Target, a SHOCT domain-containing protein from Mycobacterium decipiens: MLRPDERVIAATQTRRVQGRNNDWGVLIVSDQRLLFVHARGFTTATEQILLTNISGLVQRTTWGQGTIEVTGAGGITTDFHQIKPTRVAPIIAAIQSDLARLSAATTLHAPPSQADEIRKLADLRDSGILTEEEFSAKKRQILGL

Starting design, a 63-residue minibinder: DLRIPPDILQQIFEDVLDARDSDGDPRDKRERGLRALRALARIFDGLVIDFDPENRRLTVRRA

Co-folded model of the target and the binder:
Amino acid sequence: MLRPDERVIAATQTRRVQGRNNDWGVLIVSDQRLLFVHARGFTTATEQILLTNISGLVQRTTWGQGTIEVTGAGGITTDFHQIKPTRVAPIIAAIQSDLARLSAATTLHAPPSQADEIRKLADLRDSGILTEEEFSAKKRQILGL
Amino acid sequence: DLRIPPDILQQIFEDVLDARDSDGDPRDKRERGLRALRALARIFDGLVIDFDPENRRLTVRRA
Repeated sequence: MLRPDERVIAATQTRRVQGRNNDWGVLIVSDQRLLFVHARGFTTATEQILLTNISGLVQRTTWGQGTIEVTGAGGITTDFHQIKPTRVAPIIAAIQSDLARLSAATTLHAPPSQADEIRKLADLRDSGILTEEEFSAKKRQILGL
Repeated sequence: DLRIPPDILQQIFEDVLDARDSDGDPRDKRERGLRALRALARIFDGLVIDFDPENRRLTVRRA
């Protein structure tokens, strides 16, 4: 089910291969996630690929056909074959835009992290409140060194 | 305000019509593509699609 504020950025007809599953349908990149919509017999199905699970994104063009390979957690791949070559770049750009936006959102919503603590310490050093020796000692302590 | 830009729907329609035949049943591939496109329009915006393959145009109306 789509969210009310979700908008489609790019889409292409493709043949999705994931393990034994081989289905002709439409790959959709929204401003929030990837979806694959396909029909078989009298039913339609919509499947989601969570952006947080994407660890790799590869594009290829062979014999006038585009392929996009999405690698998820655990190294599991989903291949989108037989993409019209002119559709590959817009799809890749849309996915990369989503990943960049997700990464920025995750950083903003993450609990305080070692990186946040170190950045605060660096700000104190830069303002003259901490010496470099104090900064380095505290940084090592935060990193468990 | 539409969640699928109409030009994306038109783009997919043209790609489905231009899908090259293989050593299979090309009508099945085209049929699956058109059904997926109808599902998209209904799912995203509650639209019914009318296809005009002769003129390579689709039109949409609210259900």

The site was mostly β-strand, with hydrophobic target residues such as Val26, Ile28 and Leu35, the aromatic Trp24, and nearby basic residues Lys84 and Arg87. The binder met it with an N-terminal loop and two helices. All structures and binding effects described here were computed, not measured in a laboratory. Each design was compared with the template, the best sequence up to that point.

The first design was D15Y/F44E. Binder Asp15, in helix 1, formed salt bridges with target Lys84 and Arg87, while Phe44, in helix 2, lay against target Leu2, Val8, Ile28 and Leu35. Predicted affinity fell sharply, and no reliable pose emerged. Losing the salt bridges and placing a charge among hydrophobic residues could both have contributed.

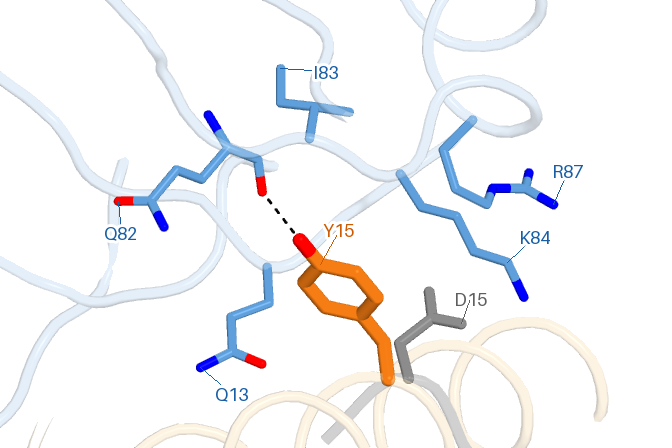
D15Y near target Lys84 and Arg87, with the old side chain gray, the new one orange and target residues blue. These views use one predicted model apiece and draw its polar contacts as dashes; the discussion ignores those that don't recur across predictions.

R32Q/F44W changed the same phenylalanine and binder Arg32, which rested on target Trp24 from helix 2. The result was poorer predicted binding. Gln32 still touched Trp24, but Trp44 lost target Leu35, hinting that the larger ring fitted differently.

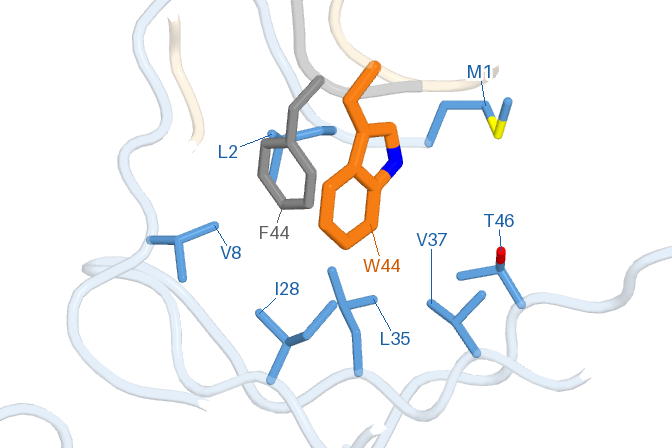
F44W among target Leu2, Val8, Ile28 and Leu35.

Q11A shortened a helix 1 glutamine that hydrogen-bonded to the backbone of target Ala11 and leaned on Arg87. In the model, this appeared to compromise binding. The alanine only grazed Arg87, and probably lacked the reach and polar group this spot favored.

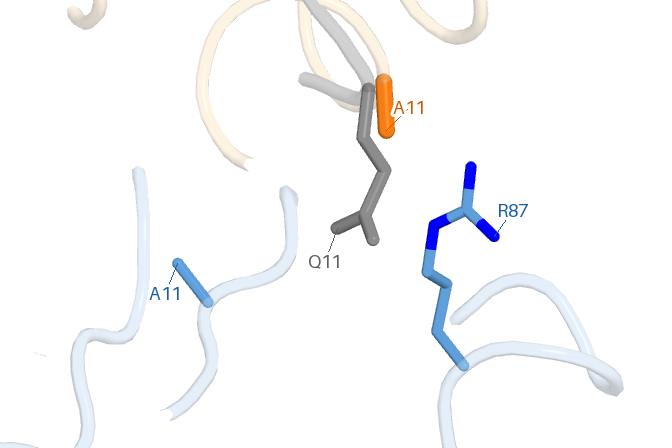
Q11A beside target Ala11 and Arg87.

D15P replaced the aspartate that paired with target Lys84 and Arg87. It was predicted to underperform the template badly, and had no credible pose. Proline removes the charge and tends to break helices, so either effect may have mattered.

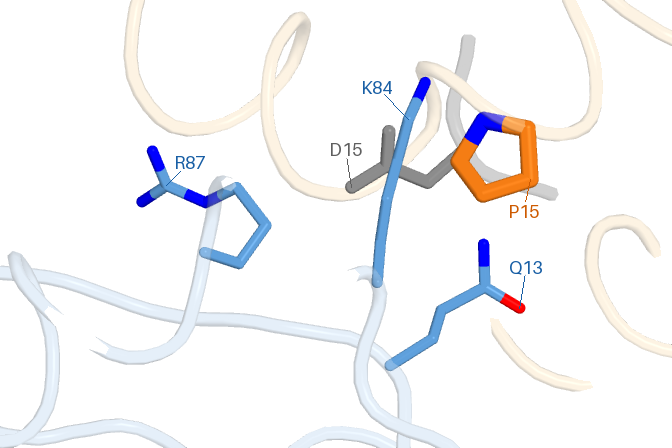
D15P near target Gln13, Lys84 and Arg87.

A19I/G33Y enlarged two small binder residues: loop Ala19 had skimmed target Gln13, and Gly33 in helix 2 had skimmed Gln13 and Trp24. The variant was predicted to bind more strongly and became the template. Tyr33 lay against target Gln13, Thr14, Trp24 and Gly25 and hydrogen-bonded to the Thr14 backbone, whereas Ile19 made no lasting contact. The ring plausibly filled empty space, though the substitutions were not tested separately.

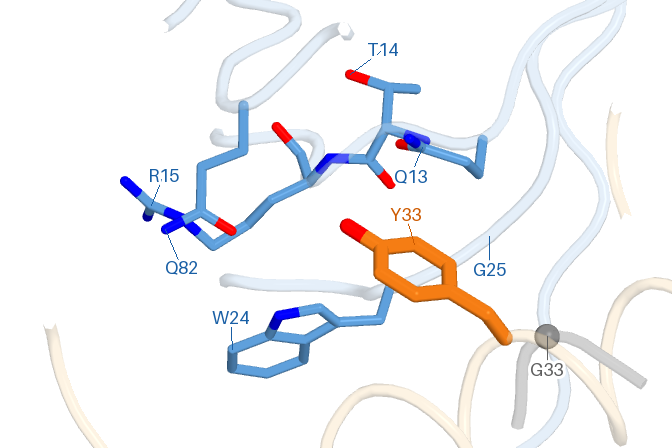
G33Y with target Gln13, Thr14, Trp24 and Gly25.

R32E/L37R altered helix 2, where Arg32 touched target Trp24 and Leu37 brushed Val26. The predicted loss of affinity was large. The pose shifted, neither new residue held a contact, and binder Tyr33 left target Gln13, Thr14 and Trp24. Either new charge may have been unwelcome near these nonpolar side chains.

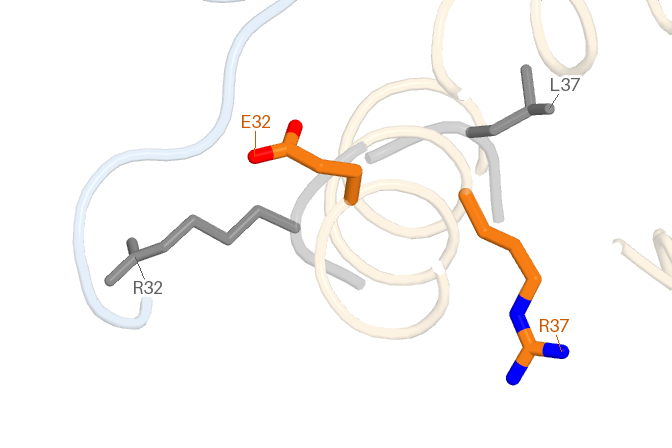
R32E/L37R, with the old binder laid onto the new pose and no target residue close enough to draw.

In R3Q/Q11K, the outgoing loop arginine had touched target Leu2 and hydrogen-bonded to the backbone of target Arg3, and the glutamine had hydrogen-bonded to target Arg87. Predicted binding was far poorer, with no dependable pose. Lys11 may have been repelled by Arg87, but its effect could not be separated from the loss of the arginine.

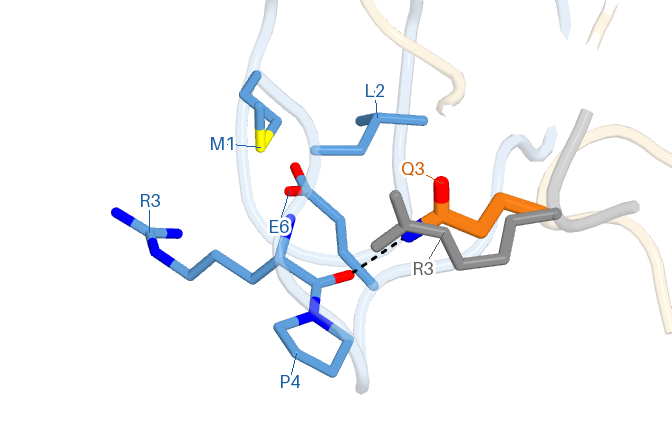
R3Q near target Leu2, Arg3 and Glu6.

A39L/L40V changed neighbors in helix 2: Ala39 sat against target Thr44, and Leu40 against Val26 and Ile28. The model indicated severely compromised binding. Leu39 touched target Val37 and Thr44, and Val40 touched Ile28 and Val37. These contacts looked reasonable and did not explain the drop.

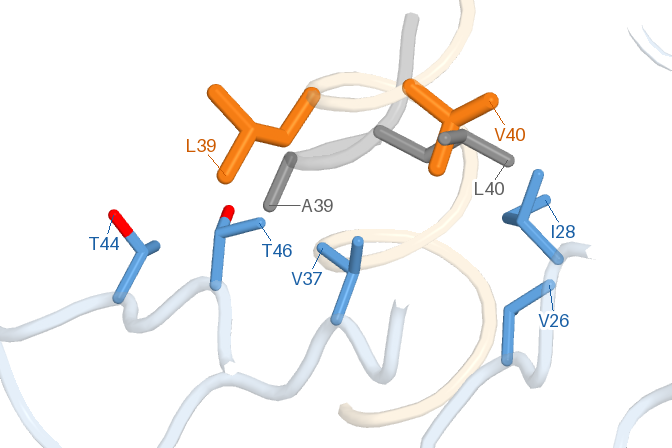
A39L/L40V facing target Val26, Ile28, Val37 and Thr44.

Y33K replaced the tyrosine spanning target Gln13, Thr14, Trp24 and Gly25. The design ranked far below the template in predicted binding and found no convincing pose. A flexible, charged chain was presumably a poor stand-in for a flat ring.

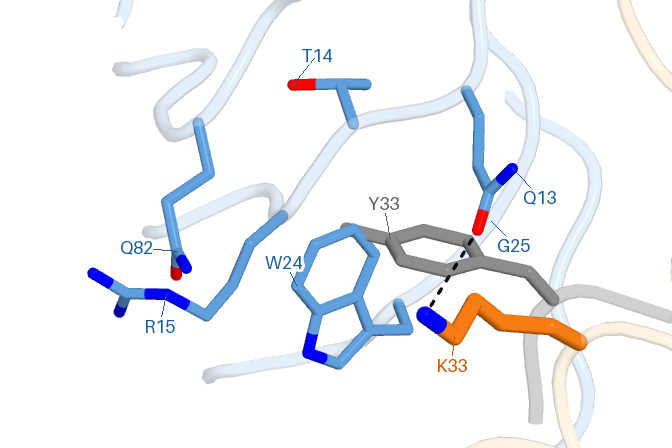
Y33K near target Gln13, Thr14, Trp24 and Gly25.

L40V was next made alone, shortening the leucine that touched target Val26 and Ile28. This variant was predicted to bind more strongly and became the template. Val40 kept both contacts and added target Val37, suggesting that a compact side chain sat better on this hydrophobic strand surface. It also implicated A39L, alone or in combination, in the earlier loss.

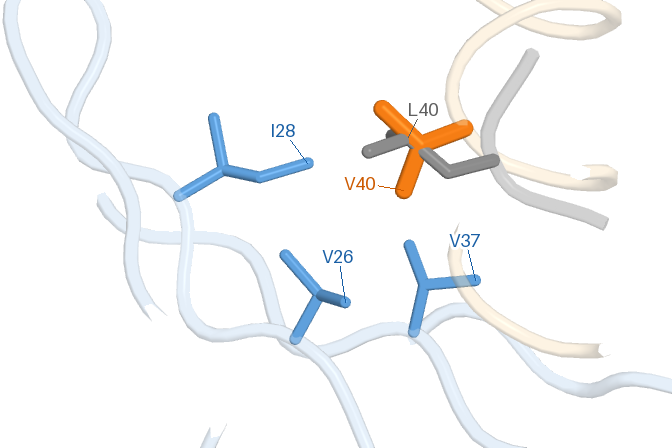
L40V against target Val26, Ile28 and Val37.

V16N/R32W replaced helix 1 Val16, which touched target Gln13, and Arg32, which touched target Trp24. Predicted affinity was about level, and the template stayed. Asn16 hydrogen-bonded to Gln13, and Trp32 contacted Trp24 and target Ala39, so extra contacts did not guarantee a gain.

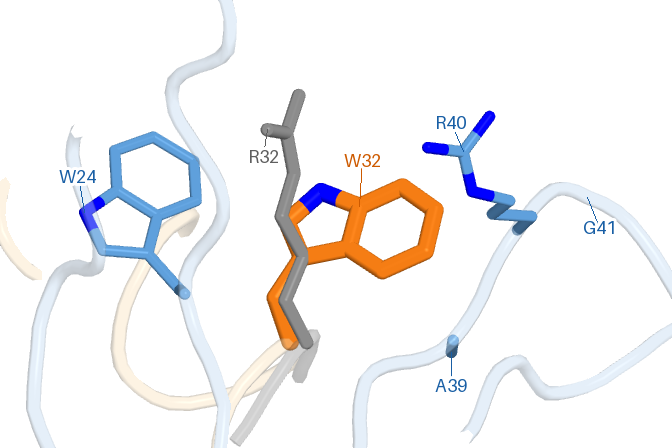
R32W near target Trp24 and Ala39.

R3L/F44W followed. Binder Arg3 touched target Leu2 and hydrogen-bonded to the target backbone, though it lay near the like charge of target Arg7; Phe44 occupied its hydrophobic patch. The outcome was much poorer predicted binding. Leu3 kept the backbone pairing with target Val8 but lost the hydrogen bond to target Arg3. Trp44 added target Met1, Val37 and Thr46 but left Val8. Either change could have been responsible.

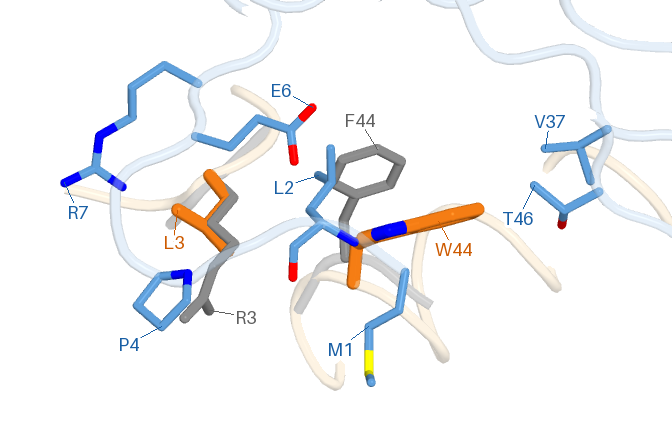
R3L/F44W with target Met1, Leu2, Glu6, Arg7, Val37 and Thr46.

D15Y/R32I replaced the salt-bridging aspartate and the arginine on target Trp24. According to the model, the pair weakened binding. Ile32 still touched Trp24, while Tyr15 lay against target Gln13 and Lys84 without any charge pairing, making the lost salt bridges the likelier cause.

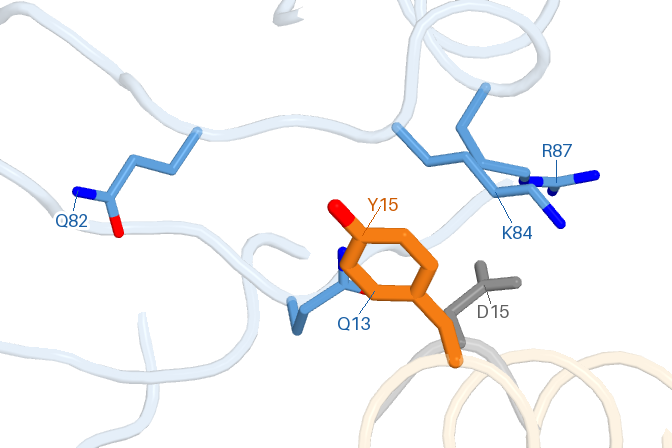
D15Y beside target Gln13, Lys84 and Arg87.

I4V/R32L trimmed the loop isoleucine resting on target Val8 and replaced the arginine on target Trp24. The design outperformed the template in the prediction and succeeded it. Val4 and Leu32 kept the same partners, while binder Ile19, Asp25 and Pro26 gained contacts with target Gln13, Gln82 and Trp24, respectively. The binder may have settled more closely, but neither substitution could be credited alone.

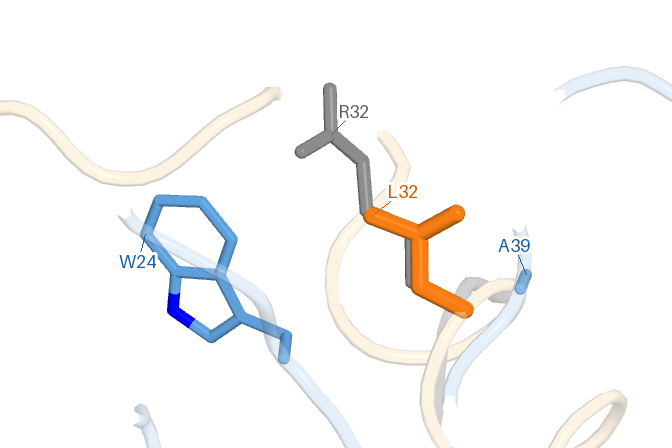
R32L near target Trp24 and Ala39.

R3E/Y33S reversed the charge of the arginine that hydrogen-bonded to the backbone of target Arg3 and Glu6, and shrank the tyrosine covering target Gln13, Thr14, Trp24 and Gly25. The variant was predicted to bind less strongly. The pose moved, Glu3 only grazed target Val8, and Ser33 scarcely reached Trp24 and Gly25. Both anchors seemed to have loosened.

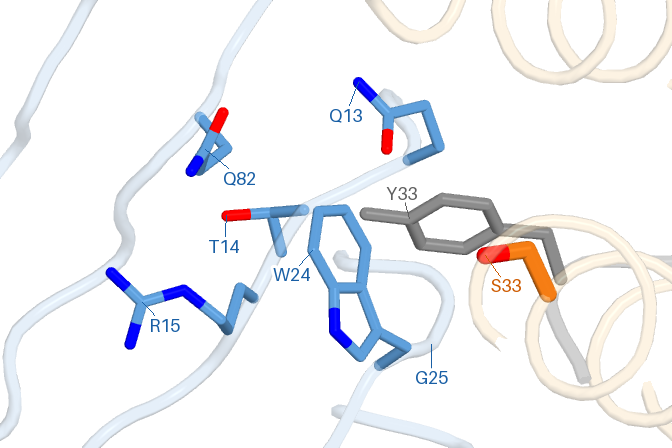
Y33S near target Gln13, Thr14, Trp24 and Gly25.

R3N/Y33F changed the same two binder residues, with the same starting contacts. Predicted affinity dropped steeply. Phe33 preserved the ring's packing, and Asn3 still paired with the target Val8 backbone but lost the hydrogen bonds to target Arg3 and Glu6. This pointed toward the arginine, although a role for the tyrosine hydroxyl was not excluded.

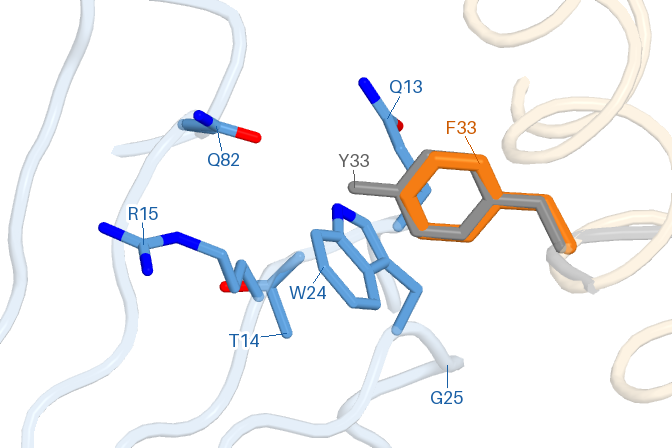
Y33F against target Gln13, Thr14, Trp24 and Gly25.

R35Y/F44L modified helix 2. Arg35 touched target Ala39 and hydrogen-bonded to the backbone of Gly41 and Thr43, while Phe44 contacted target Leu2, Glu6, Val8, Ile28 and Leu35. Predicted binding came out poorer. Tyr35 lay against target Ala39, Thr43 and Thr44 without those hydrogen bonds, and Leu44 reached only Leu2, probably underfilling the patch.

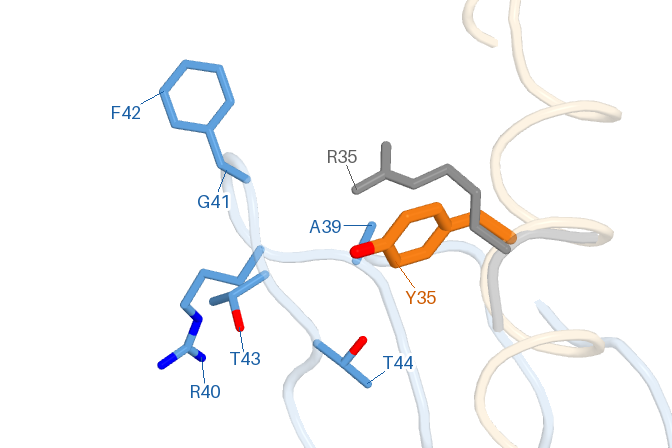
R35Y beside target Ala39, Gly41, Thr43 and Thr44.

L37F enlarged the helix 2 leucine that brushed target Val26. The model suggested that this compromised binding. Phe37 made no better contact, and binder Ile12 lost target Ala11 and Thr12, so the ring may have disturbed helix 1 indirectly.

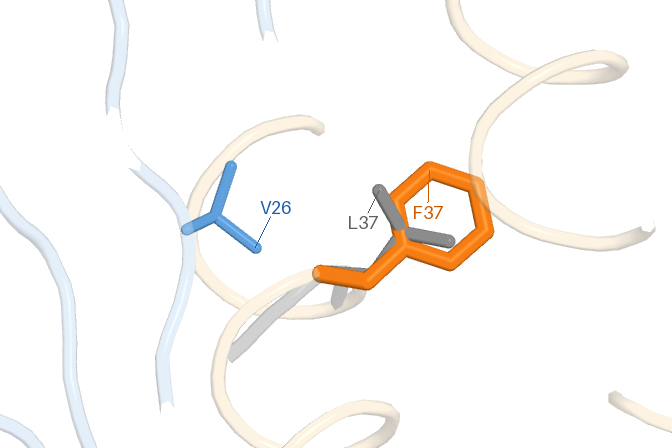
L37F near target Val26.

The best design overall was the I4V/R32L variant, which also carried A19I, G33Y and L40V. It had a confidently modelled interface and far better predicted binding than the starting design.

Final sequence: DLRVPPDILQQIFEDVLDIRDSDGDPRDKRELYLRALRAVARIFDGLVIDFDPENRRLTVRRA

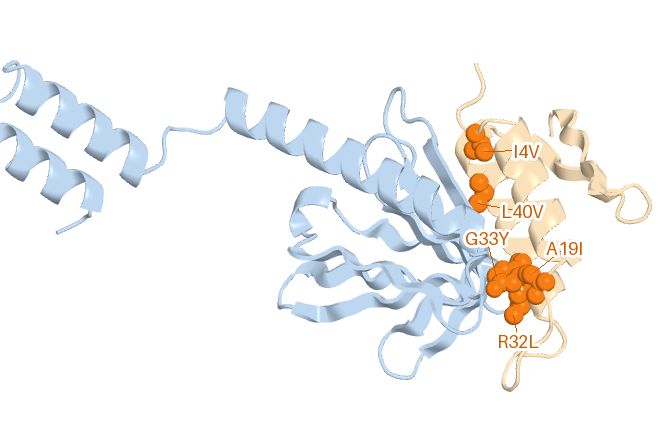
The final complex, with the target pale blue, the binder pale orange and side chains that differ from the start as orange spheres.

For this target, the predictions favored hydrophobic side chains of the right size, flanked by polar anchors. The core was binder Phe44 on target Leu2, Val8, Ile28 and Leu35, a compact Val40 on target Val26, Ile28 and Val37, and Tyr33 across target Gln13, Thr14, Trp24 and Gly25. Around it, they favored an acidic Asp15 facing target Lys84 and Arg87, Gln11 reaching Arg87, and binder Arg3 and Arg35 hydrogen-bonding to the target backbone. Position 32, beside target Trp24, looked more permissive, with leucine in the best design and tryptophan in a neutral one.

The predictions disfavored proline at binder position 15, alanine at 11, lysine at 33 and phenylalanine at 37. Designs that replaced Arg3, Arg35 or Phe44, enlarged Ala39, or carried Glu32 with Arg37 also fared worse, although that evidence came only from paired substitutions.